User: What surface does this nanobody cover on its target, an endonuclease from the Parcubacteria group?

Target sequence: MEEHIVYILISEVKEHWSYVGSTSNMTQRFKDHQSGKTKSTKAFRPLKIIHIEKFVSFEEARQRELYLKTGFGREEKANIVRHSGIV

Starting nanobody: QVQLQESGGGLVQAGGSLRLSCTTSGLTSSITEISWFRQAPGEEREFVGAIRLRDGKLDYADSVKGRFTISRDNAKNTFYLQMNSLKTEDTAVYYCAARYVSRTNPYRGLFYWGQGTQVTVSS

Modelled complex:
């Protein structure tokens, strides 16, 4: 069964930084992030997953990712990070 | 189901102004925002700005702040994008979109898109 996941990462060394992405394989994708294969996150390692949302379709996951990256969705992303206990 | 139709695109010289309209029907309480996006050839769709329907709060991309303004006319079910001080890099197809959010799962939000209207800014 194929999973479609939207996730949020934080940096363990850079405060007030977060990253949102989507994937069909969270285990491999997070491994790629931590090994430095993702240009936008490699400078902020070590990384930590603080939020996961599961979707039934790729399109729904992609729309959620787009929302969290832009506009009012950025405010929602920040609130999710704040309430994850990382403050 | 929500429907959106953009209009008002066209050819305009750099430094000029243009007002786009997004005529809507079928807005329900599950529609939380009206947003504008744009897409130039060969590029990904880019956020331009949004209005939150519950309180009218506005947000804009940094590239358009101070030049573009979103407004609404409830009597006409229409949202406007006023574009001033236009630049050639503003050339794109402009889309309005409505964000639907499920009451039972607020993480399952979807955009419903209009067909787009072309804006071409010449130098």
């Amino acid at each position: 069964m194929e999973e479609h996941i939207v996730y949020i990462l934080i940096s363990e060394v850079k405060e007030h930084w977060s990253y949102v992405g989507s994937t069909s394989n969270m285990t491999q994708r997070f491994k790629d992030h931590q090994s430095g294969k993702t240009k936008s996150t490699k400078a902020f390692r070590p990384l930590k997953i603080i939020h996961i949302e599961k979707f039934v379709s790729f399109e729904e996951a992609r729309q959620r990712e787009l929302y969290l990256k832009t506009g009012f969705g950025r405010e929602e992303k920040a609130n999710i990070v704040r309430h994850s206990g990382i403050v | 189901q929500v429907q959106l139709q953009e209009s008002g695109g066209g050819l305009v010289q750099a430094g000029g102004s243009l007002r786009l309209s997004c005529t809507t029907s079928g807005l329900t309480s599950s529609i939380t925002e009206i947003s504008w996006f744009r897409q130039a050839p060969g590029e990904e769709r880019e956020f331009v700005g949004a209005i939150r329907l519950r309180d009218g709060k506005l947000d804009y991309a940094d590239s358009v702040k101070g030049r573009f303004t979103i407004s609404r006319d409830n009597a006409k079910n229409t949202f406007y994008l006023q574009m001033n001080s236009l630049k050639t890099e503003d050339t794109a197809v402009y889309y309005c979109a409505a964000r639907y959010v499920s009451r039972t799962n607020p993480y399952r939000g979807l955009f419903y898109w209009g067909q787009g209207t072309q804006v071409t800014v010449s130098s």

Advisor: It covers a mostly helical patch, with target Leu66, Tyr67 and Phe72 flanked by charged residues such as Glu53, Glu60, Arg64, Arg74 and Glu75. Numbering is sequential along each chain and follows no antibody scheme. Every structure and outcome here is a computed prediction, with no laboratory measurement behind it. Each variant is compared with the reference, the best design up to that point.

User: What does K57L in CDR2 do?

Advisor: Predicted affinity is about the same, so the starting design remains the reference. Binder Lys57 lies against target Phe72 and forms a salt bridge with Glu75. Leucine keeps only the ring contact. The bridge seems dispensable, perhaps because binder Arg52 also pairs with Glu75.

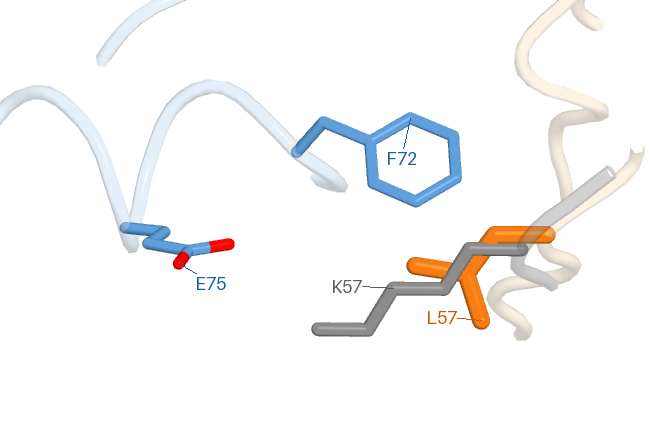
K57L beside target Phe72 and Glu75, with the old side chain gray, the new one orange and target residues blue. Each close-up shows one of several predicted models, with close polar atoms joined by dashes; only those that persist from model to model count as bonds in the text.

User: And R108Y, in CDR3?

Advisor: It is predicted to be tolerated, with no gain, and is not kept. Binder Arg108 forms a salt bridge with target Glu60, which neutral tyrosine cannot do. The tyrosine's position is uncertain, so whether anything compensates is unclear.

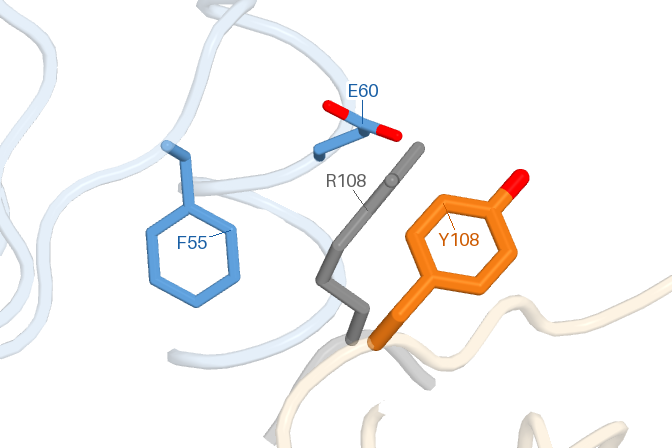
R108Y with target Phe55 and Glu60.

User: What about D59I/G109T?

Advisor: Predicted binding hardly moves, and the reference stands. In the binder's CDR2, Asp59 rests on target Gly71 and Phe72 and pairs with Arg74, while Gly109 in CDR3 only grazes Gln63. Neither replacement is placed reliably. Isoleucine gives up the charge, so that salt bridge appears nonessential, although the two changes could offset each other.

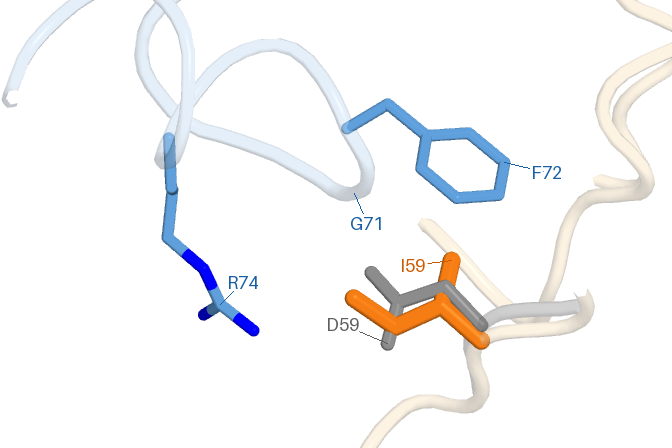
D59I with target Gly71, Phe72 and Arg74.

User: How does L58W fare?

Advisor: The model sees no real difference, and leucine stays. Binder Leu58 in CDR2 just brushes target Phe72, and tryptophan does the same. A larger ring probably adds little at a position so marginal to the interface.

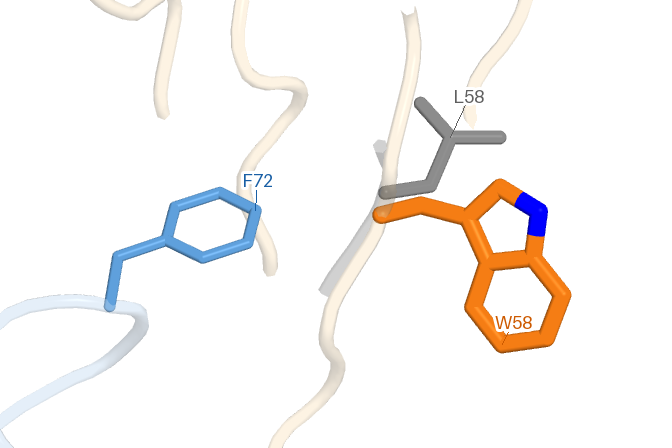
L58W near target Phe72.

User: What happens with A50S/F111T?

Advisor: This variant is predicted to bind more weakly and is dropped. Binder Ala50 in CDR2 touches target Phe72. Phe111 in CDR3 lies against target Gln63 and Tyr67, with a backbone hydrogen bond to Gln63. Neither new residue has a dependable position. Both changes put a hydroxyl where a nonpolar side chain meets the target, and threonine also removes a ring, so either could be responsible.

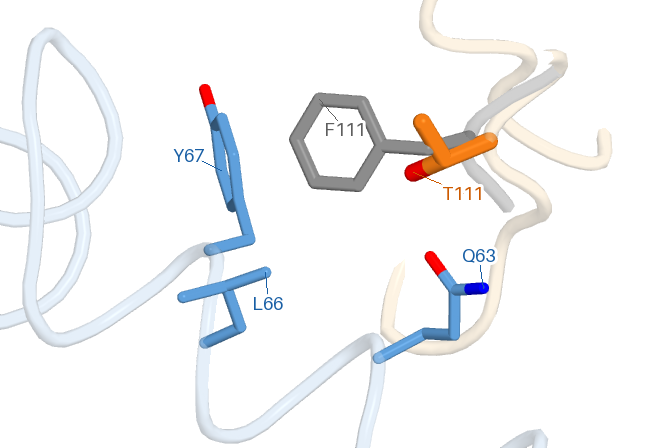
F111T with target Gln63, Leu66 and Tyr67, the variant laid onto the earlier design's pose.

User: What does the model make of R99Y?

Advisor: Predicted affinity increases, and this variant becomes the reference. Binder Arg99 in CDR3 leans on target Tyr67 but sits near another positive charge, target Arg64. Tyrosine keeps the Tyr67 contact without that repulsion, which plausibly contributes to the gain. Elsewhere, binder Asp59 loses touch with target Gly71.

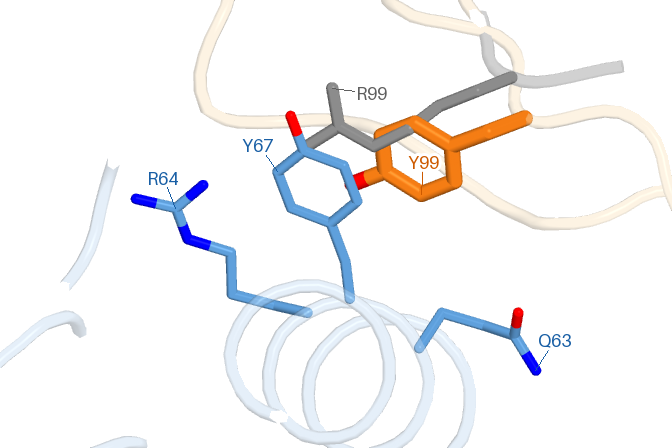
R99Y with target Gln63, Arg64 and Tyr67.

User: And E33D, in CDR1?

Advisor: It is predicted to stabilize the complex, so the reference now carries E33D/R99Y. Binder Glu33 hydrogen-bonds to target Tyr67 in the starting design, but after R99Y it touches only Phe72. Aspartate contacts both rings and restores the hydrogen bond. Its shorter reach seems to suit this arrangement.

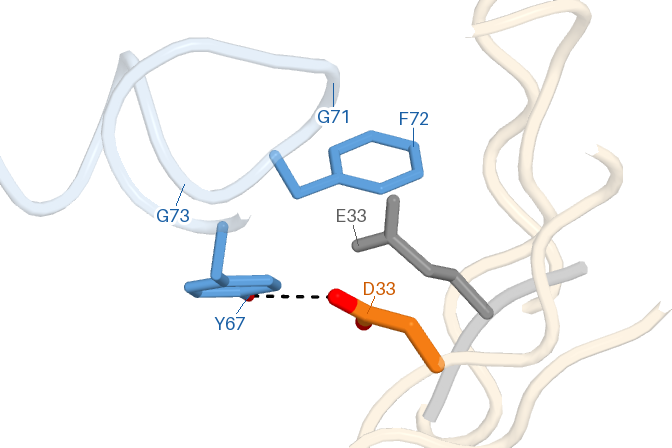
E33D with target Tyr67, Gly71, Phe72 and Gly73.

User: What about Y99E?

Advisor: The model makes it much less likely to bind, and Tyr99 stays. In the current reference, binder Tyr99 rests on target Tyr67 and also hydrogen-bonds to Arg64. Glutamate might be expected to pair with that arginine, but it has no reliable modelled position. Opposite charge apparently cannot stand in for the ring and its hydroxyl.

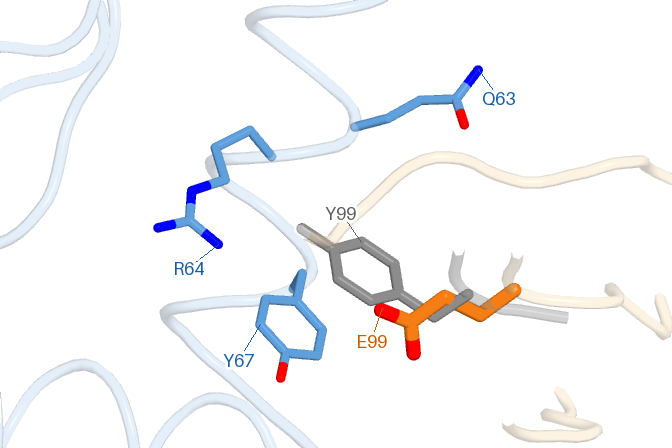
Y99E with target Gln63, Arg64 and Tyr67.

User: How does Y107W/F111L compare?

Advisor: Predicted affinity decreases, and neither change is kept. Binder Tyr107 in CDR3 sits against target His51, Glu53 and Ile80, with a backbone hydrogen bond to Arg64. Tryptophan retains only that bond. At binder position 111, leucine merely skims target Gln63 and Leu66, losing phenylalanine's Tyr67 contact and the backbone bond to Gln63. Both sites lose packing, so the blame cannot be assigned to one.

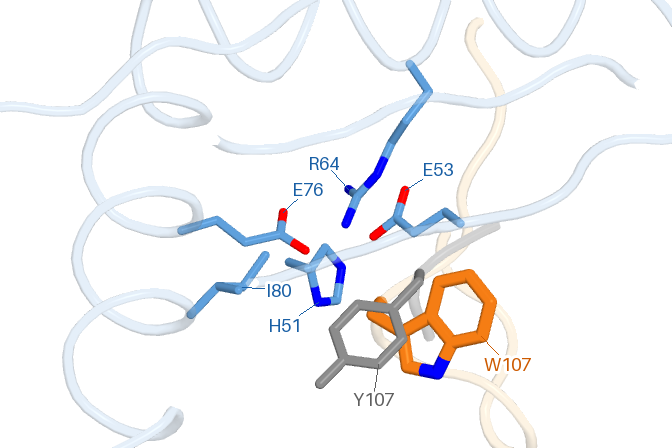
Y107W with target His51, Glu53, Arg64, Glu76 and Ile80.

User: And R52N/Y99A?

Advisor: The pair is predicted to be damaging, so the reference holds. At binder position 52 in CDR2, asparagine still touches target Phe72 but lacks arginine's salt bridge to Glu75. Ala99 still touches target Tyr67 but cannot hydrogen-bond to Arg64, and binder Asp33 stops packing against Tyr67. Either lost polar interaction could matter.

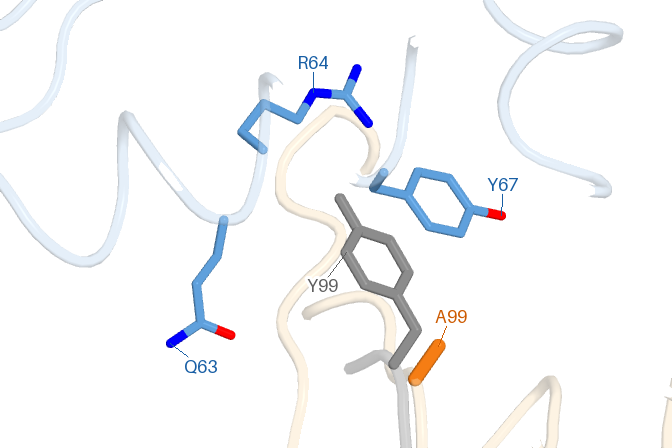
Y99A with target Gln63, Arg64 and Tyr67.

User: What does Y99R do in this background?

Advisor: It is predicted to bind far more weakly and is set aside. Binder Arg99 contacts and hydrogen-bonds to target Tyr67, but the bond to target Arg64 gives way to a meeting of like charges. Binder Asp33 also loses its hydrogen bond and packing with Tyr67. Arginine probably both repels the target and disturbs its neighbor.

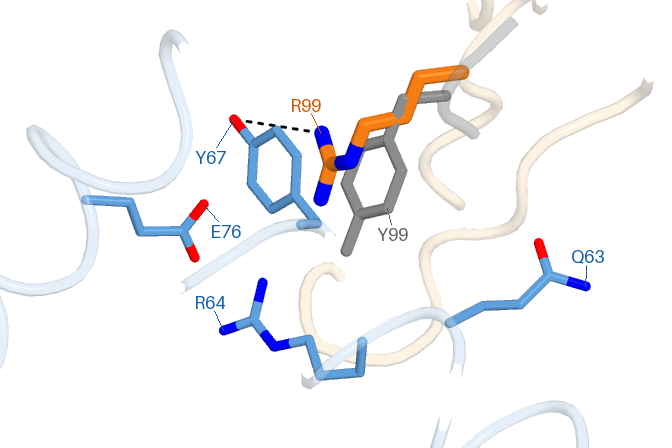
Y99R with target Gln63, Arg64, Tyr67 and Glu76.

User: And Y99F?

Advisor: Predicted affinity falls, so tyrosine is retained. Phenylalanine keeps the contact with target Tyr67 but has no hydroxyl to offer Arg64. Binder Asp33 loses its contacts with target Tyr67 and Phe72, while framework Phe37 gains one with target Thr70. Since only the hydroxyl differs, it seems to matter here, perhaps also by organizing nearby side chains.

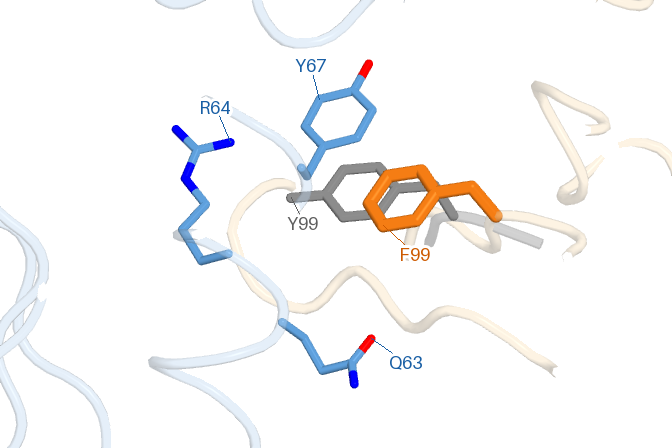
Y99F with target Gln63, Arg64 and Tyr67.

User: What comes of D33N/D59F?

Advisor: It is predicted to destabilize the complex severely and is discarded. Binder Asp33 engages target Tyr67 and Phe72, while Asp59 touches Phe72 and pairs with Arg74. The model cannot place either replacement with confidence. Both negative charges disappear, but the earlier variant with Ile59 was tolerated, so losing the Arg74 bridge is unlikely to be the whole story. Asn33 or the bulk of Phe59 may contribute.

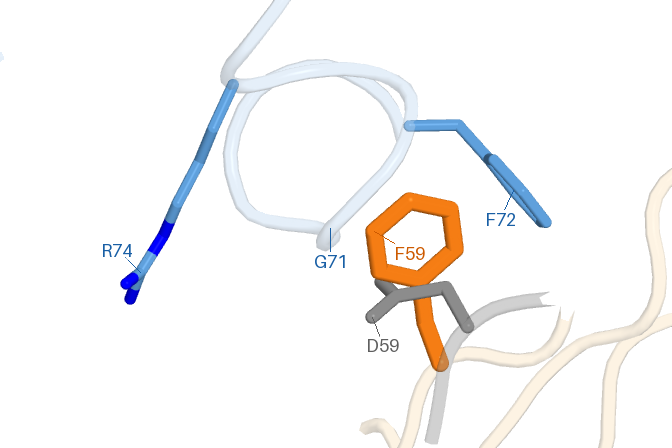
D59F with target Gly71, Phe72 and Arg74.

User: How about D33E/Y107R?

Advisor: This variant is predicted to bind more tightly and becomes the reference. Binder Arg107 gives up tyrosine's contacts with target His51 and Ile80 and the backbone bond to Arg64. It lies along Glu53 and Arg64 and forms a salt bridge with Glu53, despite the like charge nearby. Binder Glu33 touches only target Phe72, losing Tyr67.

The binder's framework contacts shift too: Phe37 trades target Leu66 for Thr70, and Phe47 gains Arg74. Binder Leu110 leaves target Glu60. With Glu33 restored, this design differs from the earlier R99Y reference only at position 107, which points to the arginine, and plausibly its salt bridge, as the source of the gain.

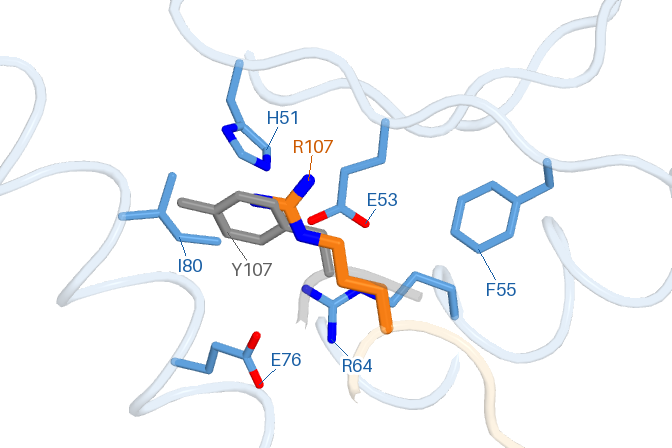
Y107R with target His51, Glu53, Phe55, Arg64, Glu76 and Ile80.

User: What does L110Y do?

Advisor: Predicted affinity is essentially unchanged, and the reference keeps leucine. Binder Leu110 in CDR3 rests against target Gln63, as does tyrosine. The ring and hydroxyl find no additional partner.

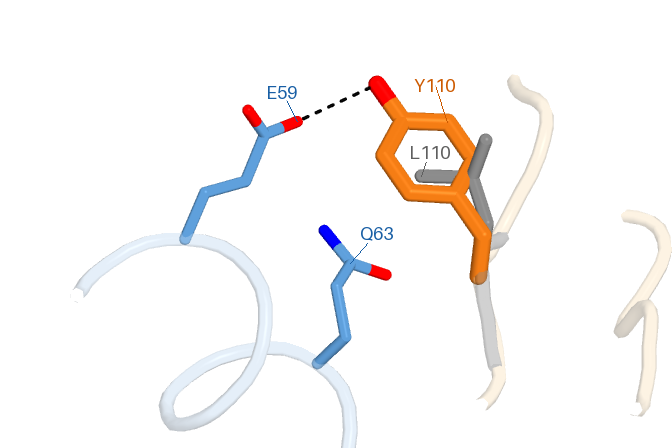
L110Y with target Glu59 and Gln63.

User: And F111Y?

Advisor: Predicted affinity decreases sharply, so Phe111 stays. Tyrosine preserves the backbone bond to target Gln63 and the packing on Leu66 and Tyr67, and adds contact with Gln63. Binder Phe37 moves from target Thr70 back to Leu66, Phe47 loses Arg74, and Asp59 regains Gly71. These contacts do not explain so large a drop. One possibility is that the hydroxyl is costly to bury in this nonpolar spot.

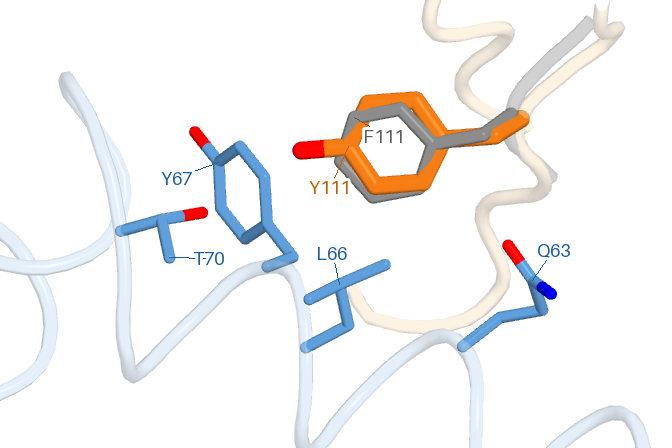
F111Y with target Gln63, Leu66, Tyr67 and Thr70.

User: Which design is best overall?

Advisor: The one carrying R99Y/Y107R, with position 33 back at glutamate. It is predicted to bind much more tightly than the start, though the modelled interface is only moderately confident.

Final nanobody: QVQLQESGGGLVQAGGSLRLSCTTSGLTSSITEISWFRQAPGEEREFVGAIRLRDGKLDYADSVKGRFTISRDNAKNTFYLQMNSLKTEDTAVYYCAAYYVSRTNPRRGLFYWGQGTQVTVSS

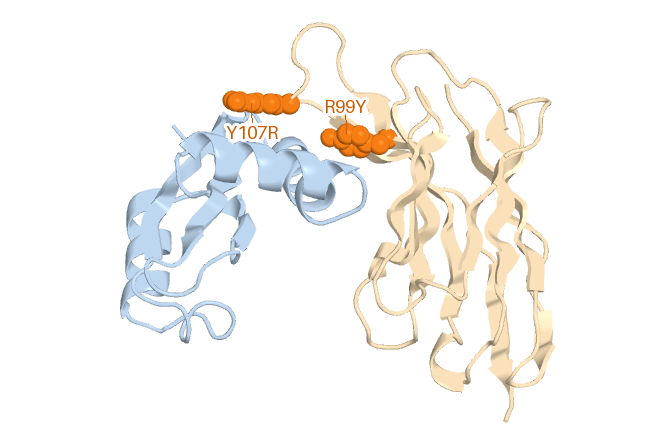
The whole final complex, with the target pale blue, the binder pale orange and the side chains that differ from the start as orange spheres.

User: So what does this target want from a binder?

Advisor: The predictions favor covering its nonpolar center with well-fitted side chains. At binder position 99, against target Tyr67 and near Arg64, they prefer tyrosine to phenylalanine and strongly disfavor arginine or glutamate. At 111, against target Leu66 and Tyr67, they favor phenylalanine: tyrosine is costly, and both paired variants with smaller residues fare worse. At 107, they favor arginine reaching target Glu53.

Binder Glu33, Ala50, Arg52, Lys57 and Asp59 surround target Phe72, while framework Phe37, Phe47 and Trp113 cover the stretch around target Leu66 and Thr70. An acidic residue is the safest choice at binder position 33, with aspartate preferred alongside Tyr99 and Tyr107. The salt bridges from binder positions 57, 59 and 108 look less critical, and larger rings at 58 or 110 bring no predicted benefit.